Scientist: A phenylalanine juts from a helix at this site on our target, a BON domain-containing protein.

The target sequence is: MAKLDEKDAARLRAHEDQKIEQEINRKLSAVMAWDTSDIQITIHDGTVLLEGTVADTKAAEQTVLVVFTVRGVRKIENKIRIRRERMASTVSRSDSDFTSMSDEDQEKDKDE

The starting design, an 88-residue minibinder, is: SIYEIAHKIIDLIEKLSPNKAFEALERFLEEVKEEDDEDEEVIRYLSSLIKKKLGDKIAAYAGIYYLYQKNHEKLLEKFYDIVEEYAS

A model of the two together, with the target as the first chain:
């Protein structure tokens, strides 16, 4: 009846990641100077992936700094995009759109 | 470790006024310039942060993040010592 120390360590890391995520979300929702509402955060073992869009490069840089100030953040992978040009693509995209996901022609995925 | 030093500096800066945080960054730049083997890229970047007069404590946090990303542990230790004086 051996207890796995690795299982307990994984639970502690997941708990710490959850606390880091909560604090990142708290700090981003307190930002008033730029729009952070389209930022998605994924974290694993202190590495934070930032995705989504902001209005300009300054907002992206400052979002990274806000995230960095959270204790436990060891590395940040910044994949934030600038929204202005995305808006033009979004207009085109929206008519071809997701509803085609109903194309779950996932038969293609099952293809074969 | 480098991330411990960076976050200790962040914690101290959170307790300082914005003016004191900016003064600590200015003093840090002056001390970096006095070293004979000083890193010119670091001096240029820190000088640009100071000239922009970024509001609140943003310049100090940007300086810490820059040094952290560049793995400049000795420079972060120097900045910690300076900020600790301002926080005491």
């Amino acid at each position: 009846m051996a207890k796995l120390d690795e299982k307990d360590a994984a639970r502690l890391r997941a708990h710490e990641d959850q606390k880091i995520e909560q604090e990142i979300n708290r700090k981003l929702s307190a930002v008033m100077a730029w729009d952070t509402s389209d930022i998605q955060i994924t974290i694993h073992d202190g590495t934070v992936l930032l995705e989504g869009t902001v209005a300009d490069t300054k907002a992206a840089e400052q979002t990274v700094l806000v995230v960095f100030t959270v204790r436990g953040v060891r590395k940040i992978e910044n994949k934030i995009r600038i929204r202005r040009e995305r808006m033009a693509s979004t207009v085109s995209r929206s008519d071809s759109d997701f509803t085609s996901m109903s194309d779950e022609d996932q038969e293609k995925d099952k293809d074969e | 470790s480098i991330y411990e030093i960076a976050h200790k500096i962040i914690d101290l800066i959170e307790k300082l006024s914005p003016n004191k945080a900016f003064e600590a960054l200015e003093r840090f730049l002056e001390e970096v310039k006095e070293e004979d083997d000083e890193d010119e890229e670091v001096i240029r970047y820190l000088s640009s942060l100071i000239k922009k007069k970024l509001g609140d404590k943003i310049a100090a946090y940007a300086g810490i993040y820059y040094l952290y990303q560049k793995n400049h542990e000795k420079l972060l230790e120097k900045f910690y010592d300076i900020v600790e004086e301002y926080a005491s």

How do they meet?

Colleague: The binder lays its first and fourth helices around that residue, target Phe68. All structures and binding outcomes here are computed, not measured. Each trial is compared with the reference, the best design so far.

Scientist: Binder Ile64 rests against target Phe68. Is the I64E variant predicted to outperform the reference?

Colleague: No, it underperforms badly, and no reliable bound arrangement emerges. Burying a charge against an aromatic ring is probably costly.

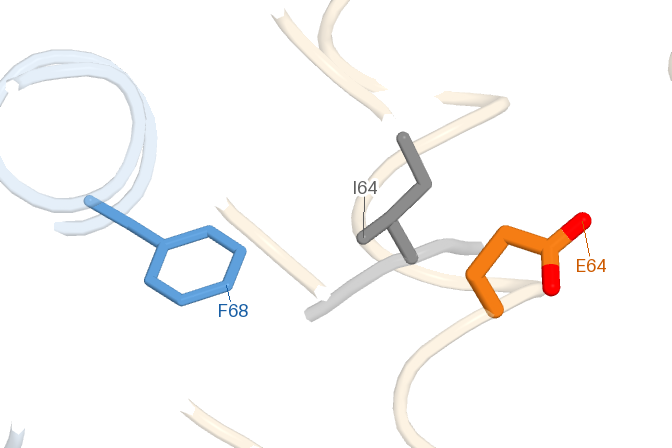
I64E beside target Phe68, with the variant laid onto the earlier pose, the old side chain gray, the new one orange and target residues blue. Dashes in these pictures mark polar contacts in a single prediction; the text counts only contacts that most of the models share.

Scientist: Binder Tyr3 lies against target Arg74. Would Y3K bind better or worse than the reference?

Colleague: Far worse, by prediction. Lysine only grazes target Gly72, Val73 and Arg74. It lacks a flat ring, and the arginine may repel it.

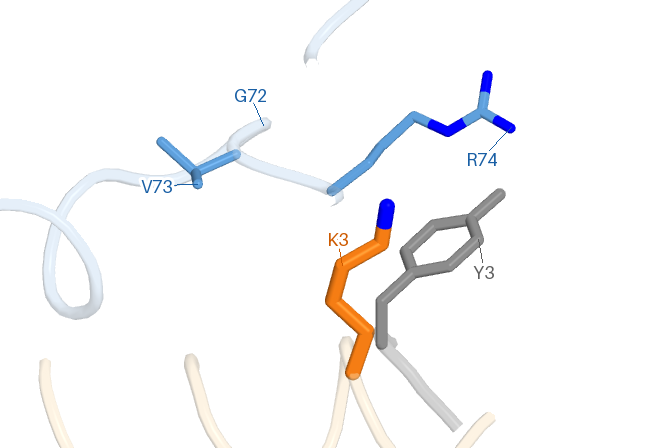
Y3K with target Gly72, Val73 and Arg74.

Scientist: Y3V replaces the same tyrosine beside target Arg74. Does it favour or disfavour binding?

Colleague: It disfavours predicted binding. Valine still meets Arg74, while target Phe68 gains contacts with binder Ala6 and His7 but loses binder Ile64. A small nonpolar group seems only a partial substitute for the ring.

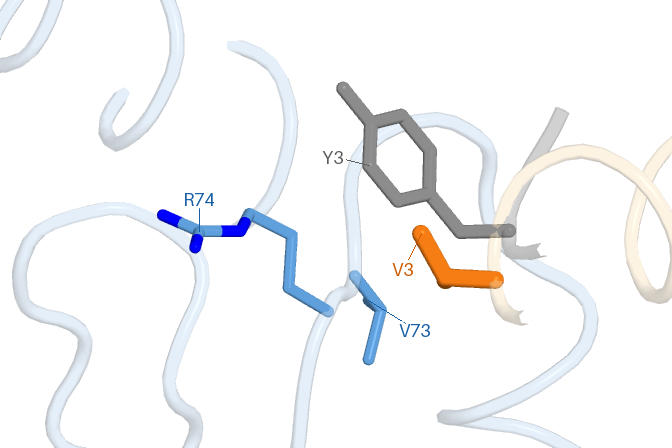
Y3V with target Val73 and Arg74.

Scientist: I64Y puts a ring where the binder's isoleucine touches target Phe68. Is it worth pursuing?

Colleague: No, it is predicted to bind far worse, with no dependable placement on the target. As glutamate also fails, this spot likely needs something both compact and nonpolar.

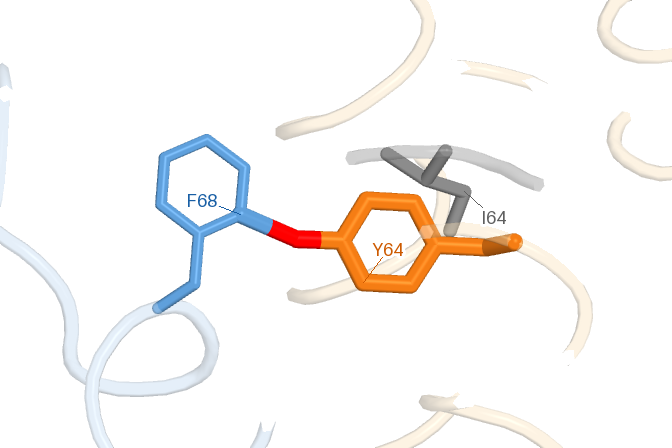
I64Y with target Phe68.

Scientist: Binder Ala62 touches target Leu65. After A62F, how well does the design bind?

Colleague: Much less well, the prediction suggests. Phenylalanine reaches target Gln62 as well as Leu65, but binder Tyr65 loses target Ile76. The bulk may prop the helices apart.

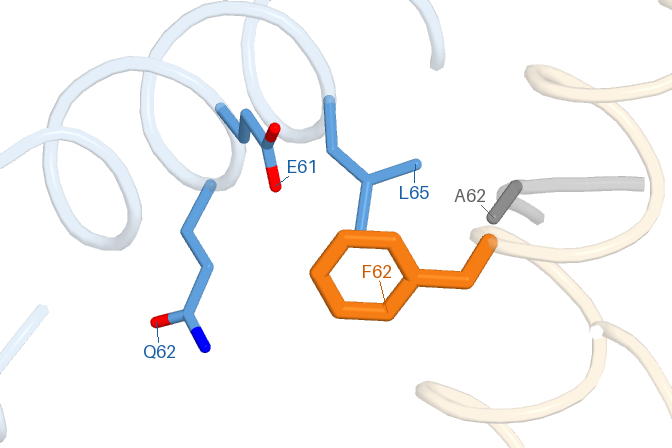
A62F with target Glu61, Gln62 and Leu65.

Scientist: Binder Glu14 forms a salt bridge with target Lys27. Does E14T outperform the reference?

Colleague: No, they are predicted to perform alike, so glutamate stays. Threonine makes no lasting target contact, which suggests the bridge adds little, as is common where water competes for the charges.

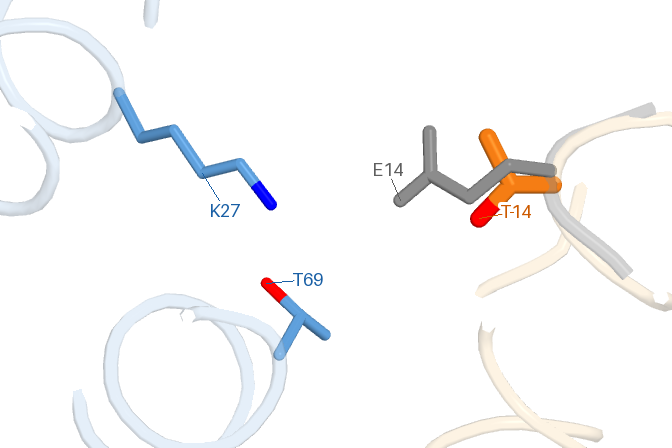
E14T with target Lys27 and Thr69.

Scientist: Binder Tyr65 nestles among target Val64, Leu65, Phe68 and Ile76. Would Y65V bind better or worse?

Colleague: Its computed binding is far worse. Valine reaches only Leu65 and Phe68, and the binder shifts. Its first helix gains polar contacts, but its Ile64 leaves target Phe68 and its Tyr68 loses a hydrogen bond to target Arg74. Valine is probably too short for this hydrophobic patch.

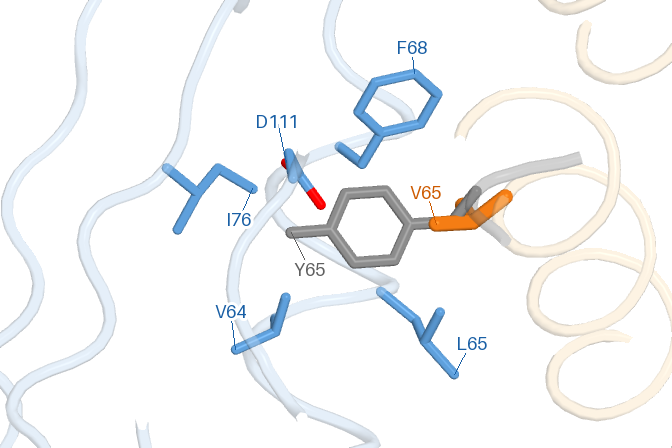
Y65V with target residues including Val64, Leu65, Phe68 and Ile76.

Scientist: Binder Tyr68 leans on target Phe68 and Arg74, and hydrogen-bonds to the latter's backbone. Does Y68R favour or disfavour binding?

Colleague: It strongly disfavours modelled binding. Arginine keeps Phe68 and bonds to the target backbone at Val73 and Arg74, but no longer packs against Arg74, and binder Tyr65 loses target Ile76. Hydrogen bonds apparently cannot make up for the ring's fit.

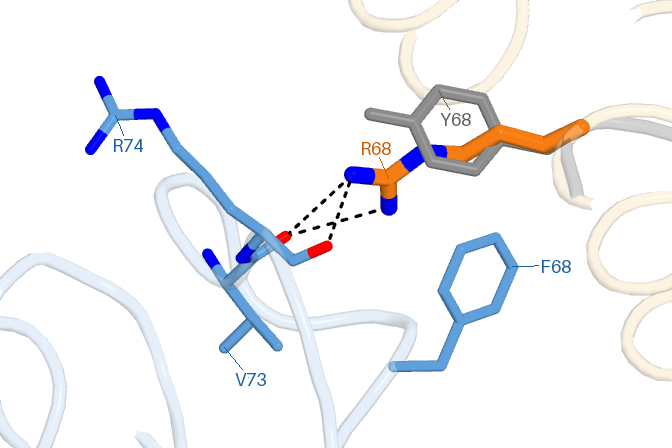
Y68R with target Phe68, Val73 and Arg74, the old binder laid onto the new pose.

Scientist: Y65I puts isoleucine where the binder's tyrosine spans that hydrophobic patch. Is it worth pursuing?

Colleague: No, expected binding is far worse. Isoleucine touches only target Phe68, and the binder moves, parting its Ala62 from target Leu65 and its Glu14 from target Lys27. Like valine, it branches near the backbone and probably lacks reach.

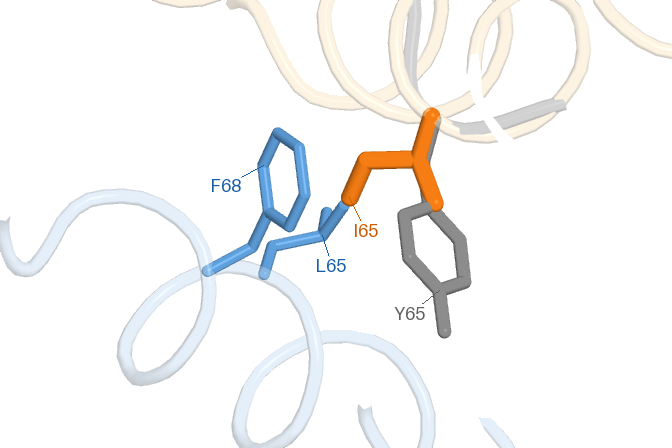
Y65I with target Leu65 and Phe68, the old binder laid onto the new pose.

Scientist: After Y65M, replacing the same tyrosine on the same patch, how well does the design bind?

Colleague: Less well than the reference, by prediction. Methionine retains target Val64, Leu65 and Phe68 but misses Ile76. Its length may explain why it costs less than valine or isoleucine.

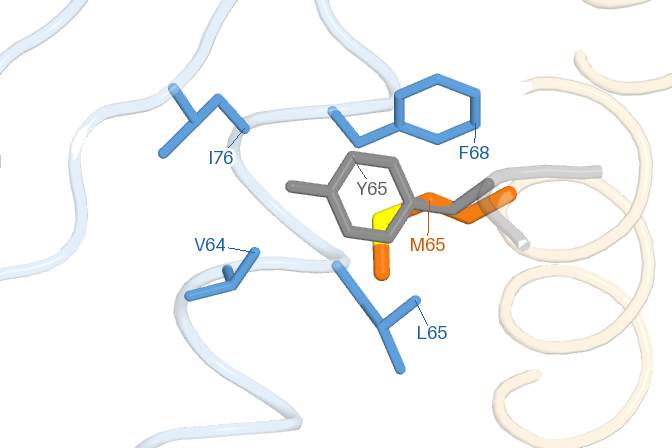
Y65M with target Val64, Leu65, Phe68 and Ile76.

Scientist: Y3D puts an acid where the binder's tyrosine meets target Arg74. Does it outperform the reference?

Colleague: No, it is predicted to fall far short. Aspartate merely brushes Arg74, the binder shifts, and its Tyr65 loses target Ile76. With either charge faring worse than valine, packing seems to matter most here.

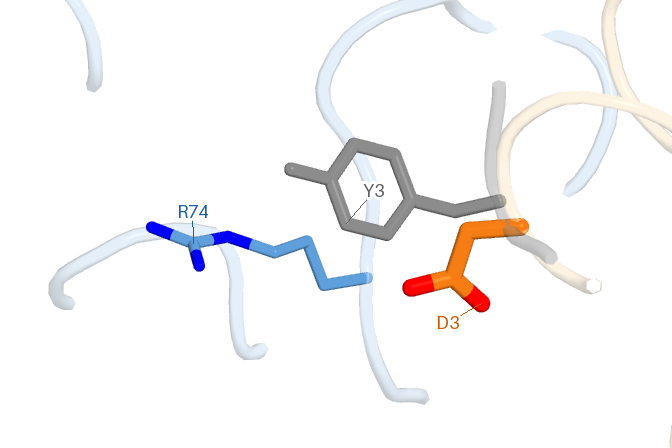
Y3D with target Arg74.

Scientist: Binder His7 touches target Thr69 and Arg71 and hydrogen-bonds to the backbone of target Val73. Would H7R bind better or worse?

Colleague: Better, by prediction, and it becomes the reference. Arginine bonds to the backbone of Thr69 instead and lies against Arg71 despite their like charges. Its reach may allow a better-placed hydrogen bond, while binder Asp11, paired with Arg71, may soften the repulsion.

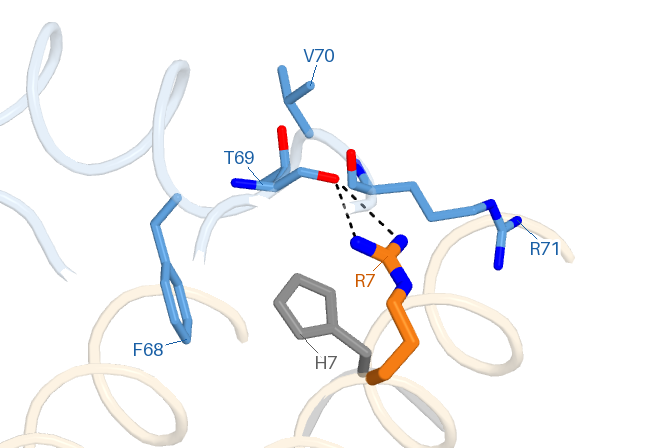
H7R with target Phe68, Thr69, Val70 and Arg71, the old binder laid onto the new pose.

Scientist: With H7R kept, A62G removes the binder methyl group touching target Leu65. Does that favour or disfavour binding?

Colleague: It favours predicted binding and is carried forward too. Glycine scarcely touches Leu65, but the binder resettles. Its Lys52 and Leu54 meet target Glu61, and its Lys53 gains a backbone hydrogen bond with target Lys58. Less bulk probably permits this approach, consistent with phenylalanine's poor showing.

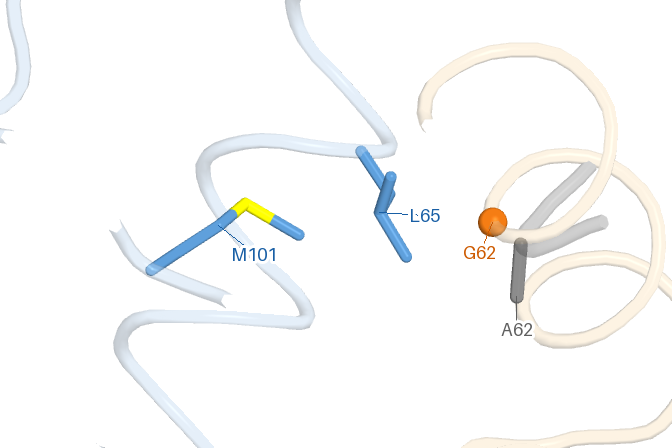
A62G with target Leu65 and Met101.

Scientist: Binder Ile58 sits against target Trp34, Gln62 and Leu65. Is I58L worth pursuing?

Colleague: Not for binding, which is predicted to be about unchanged, so isoleucine stays. Leucine meets the same residues, suggesting either shape fits.

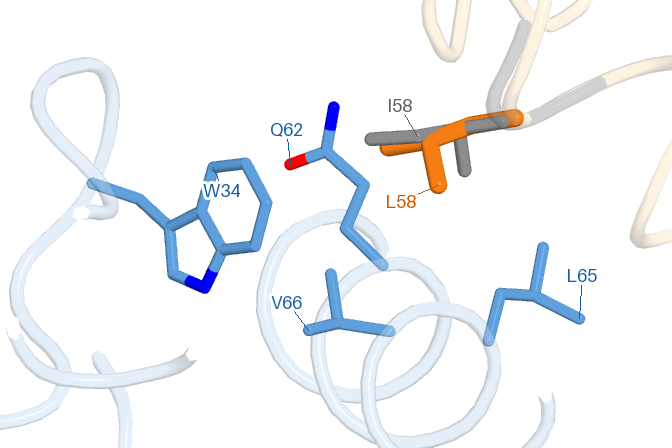
I58L with target Trp34, Gln62, Leu65 and Val66.

Scientist: Binder Tyr68 still touches target Phe68 and Arg74, with its hydrogen bond intact. After Y68W, how well does the design bind?

Colleague: Far less well in the prediction. Tryptophan touches both but loses the bond to Arg74's backbone, and binder Leu54 loses its contact with target Glu61 and its backbone bond with target Gln62. Taken with Y68R, this suggests the position needs tyrosine's packing and hydrogen bond together.

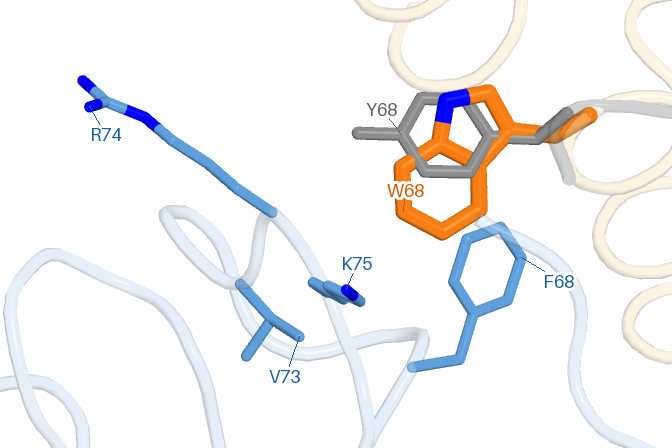
Y68W with target Phe68, Val73, Arg74 and Lys75.

Scientist: Binder Tyr61 rests on target Thr69. Does Y61N outperform the reference?

Colleague: No, their computed binding is similar, and tyrosine stays. Asparagine still meets Thr69, so the ring seems dispensable. The bridge from binder Glu14 to target Lys27 disappears, again at little apparent cost.

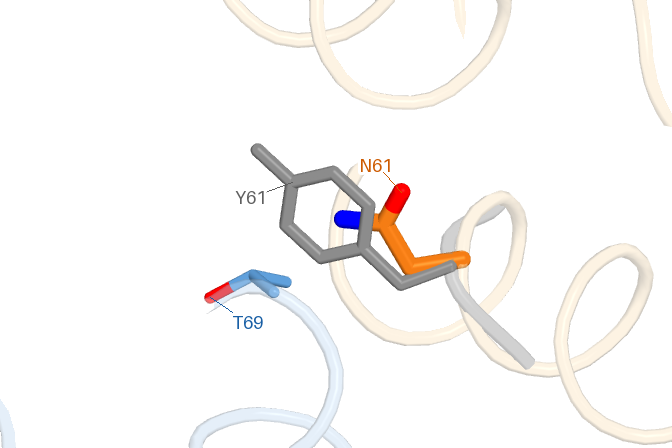
Y61N with target Thr69.

Scientist: Which design comes out best overall?

Colleague: The H7R/A62G variant, with a confidently modelled interface and far better predicted binding than the start.

Its sequence is: SIYEIARKIIDLIEKLSPNKAFEALERFLEEVKEEDDEDEEVIRYLSSLIKKKLGDKIAAYGGIYYLYQKNHEKLLEKFYDIVEEYAS

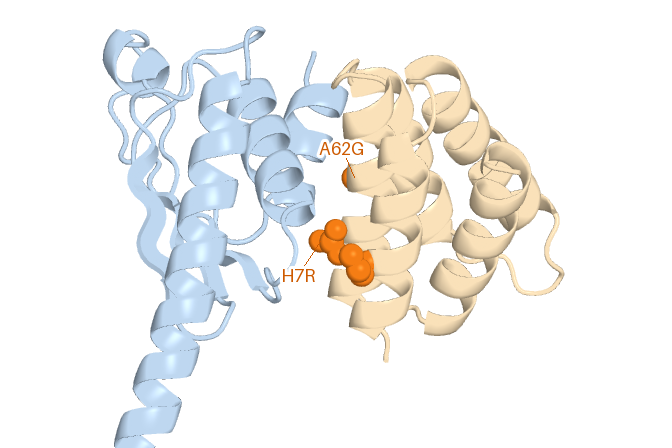
The whole final complex, target pale blue and binder pale orange, with the H7R/A62G replacements as orange spheres.

Scientist: So what does this target want from a binder?

Colleague: The predictions favour a snug nonpolar fit around target Phe68. The binder supplies Ile10, which no trial varies, a compact Ile64, a Tyr65 long enough to reach target Ile76, and a Tyr68 that both packs and bonds to the target backbone. On the binder's first helix, they favour Tyr3's ring against target Arg74, and Arg7 reaching the backbone of target Thr69. Glycine at binder position 62 appears to let the third helix and adjoining loop join the interface.

Binder positions 14, 58 and 61 tolerate the replacements tried. The predictions argue against charge at binder positions 3 and 64, large rings at 62 and 64, short branched side chains at 65, and trading Tyr68 for a residue that does only part of its job.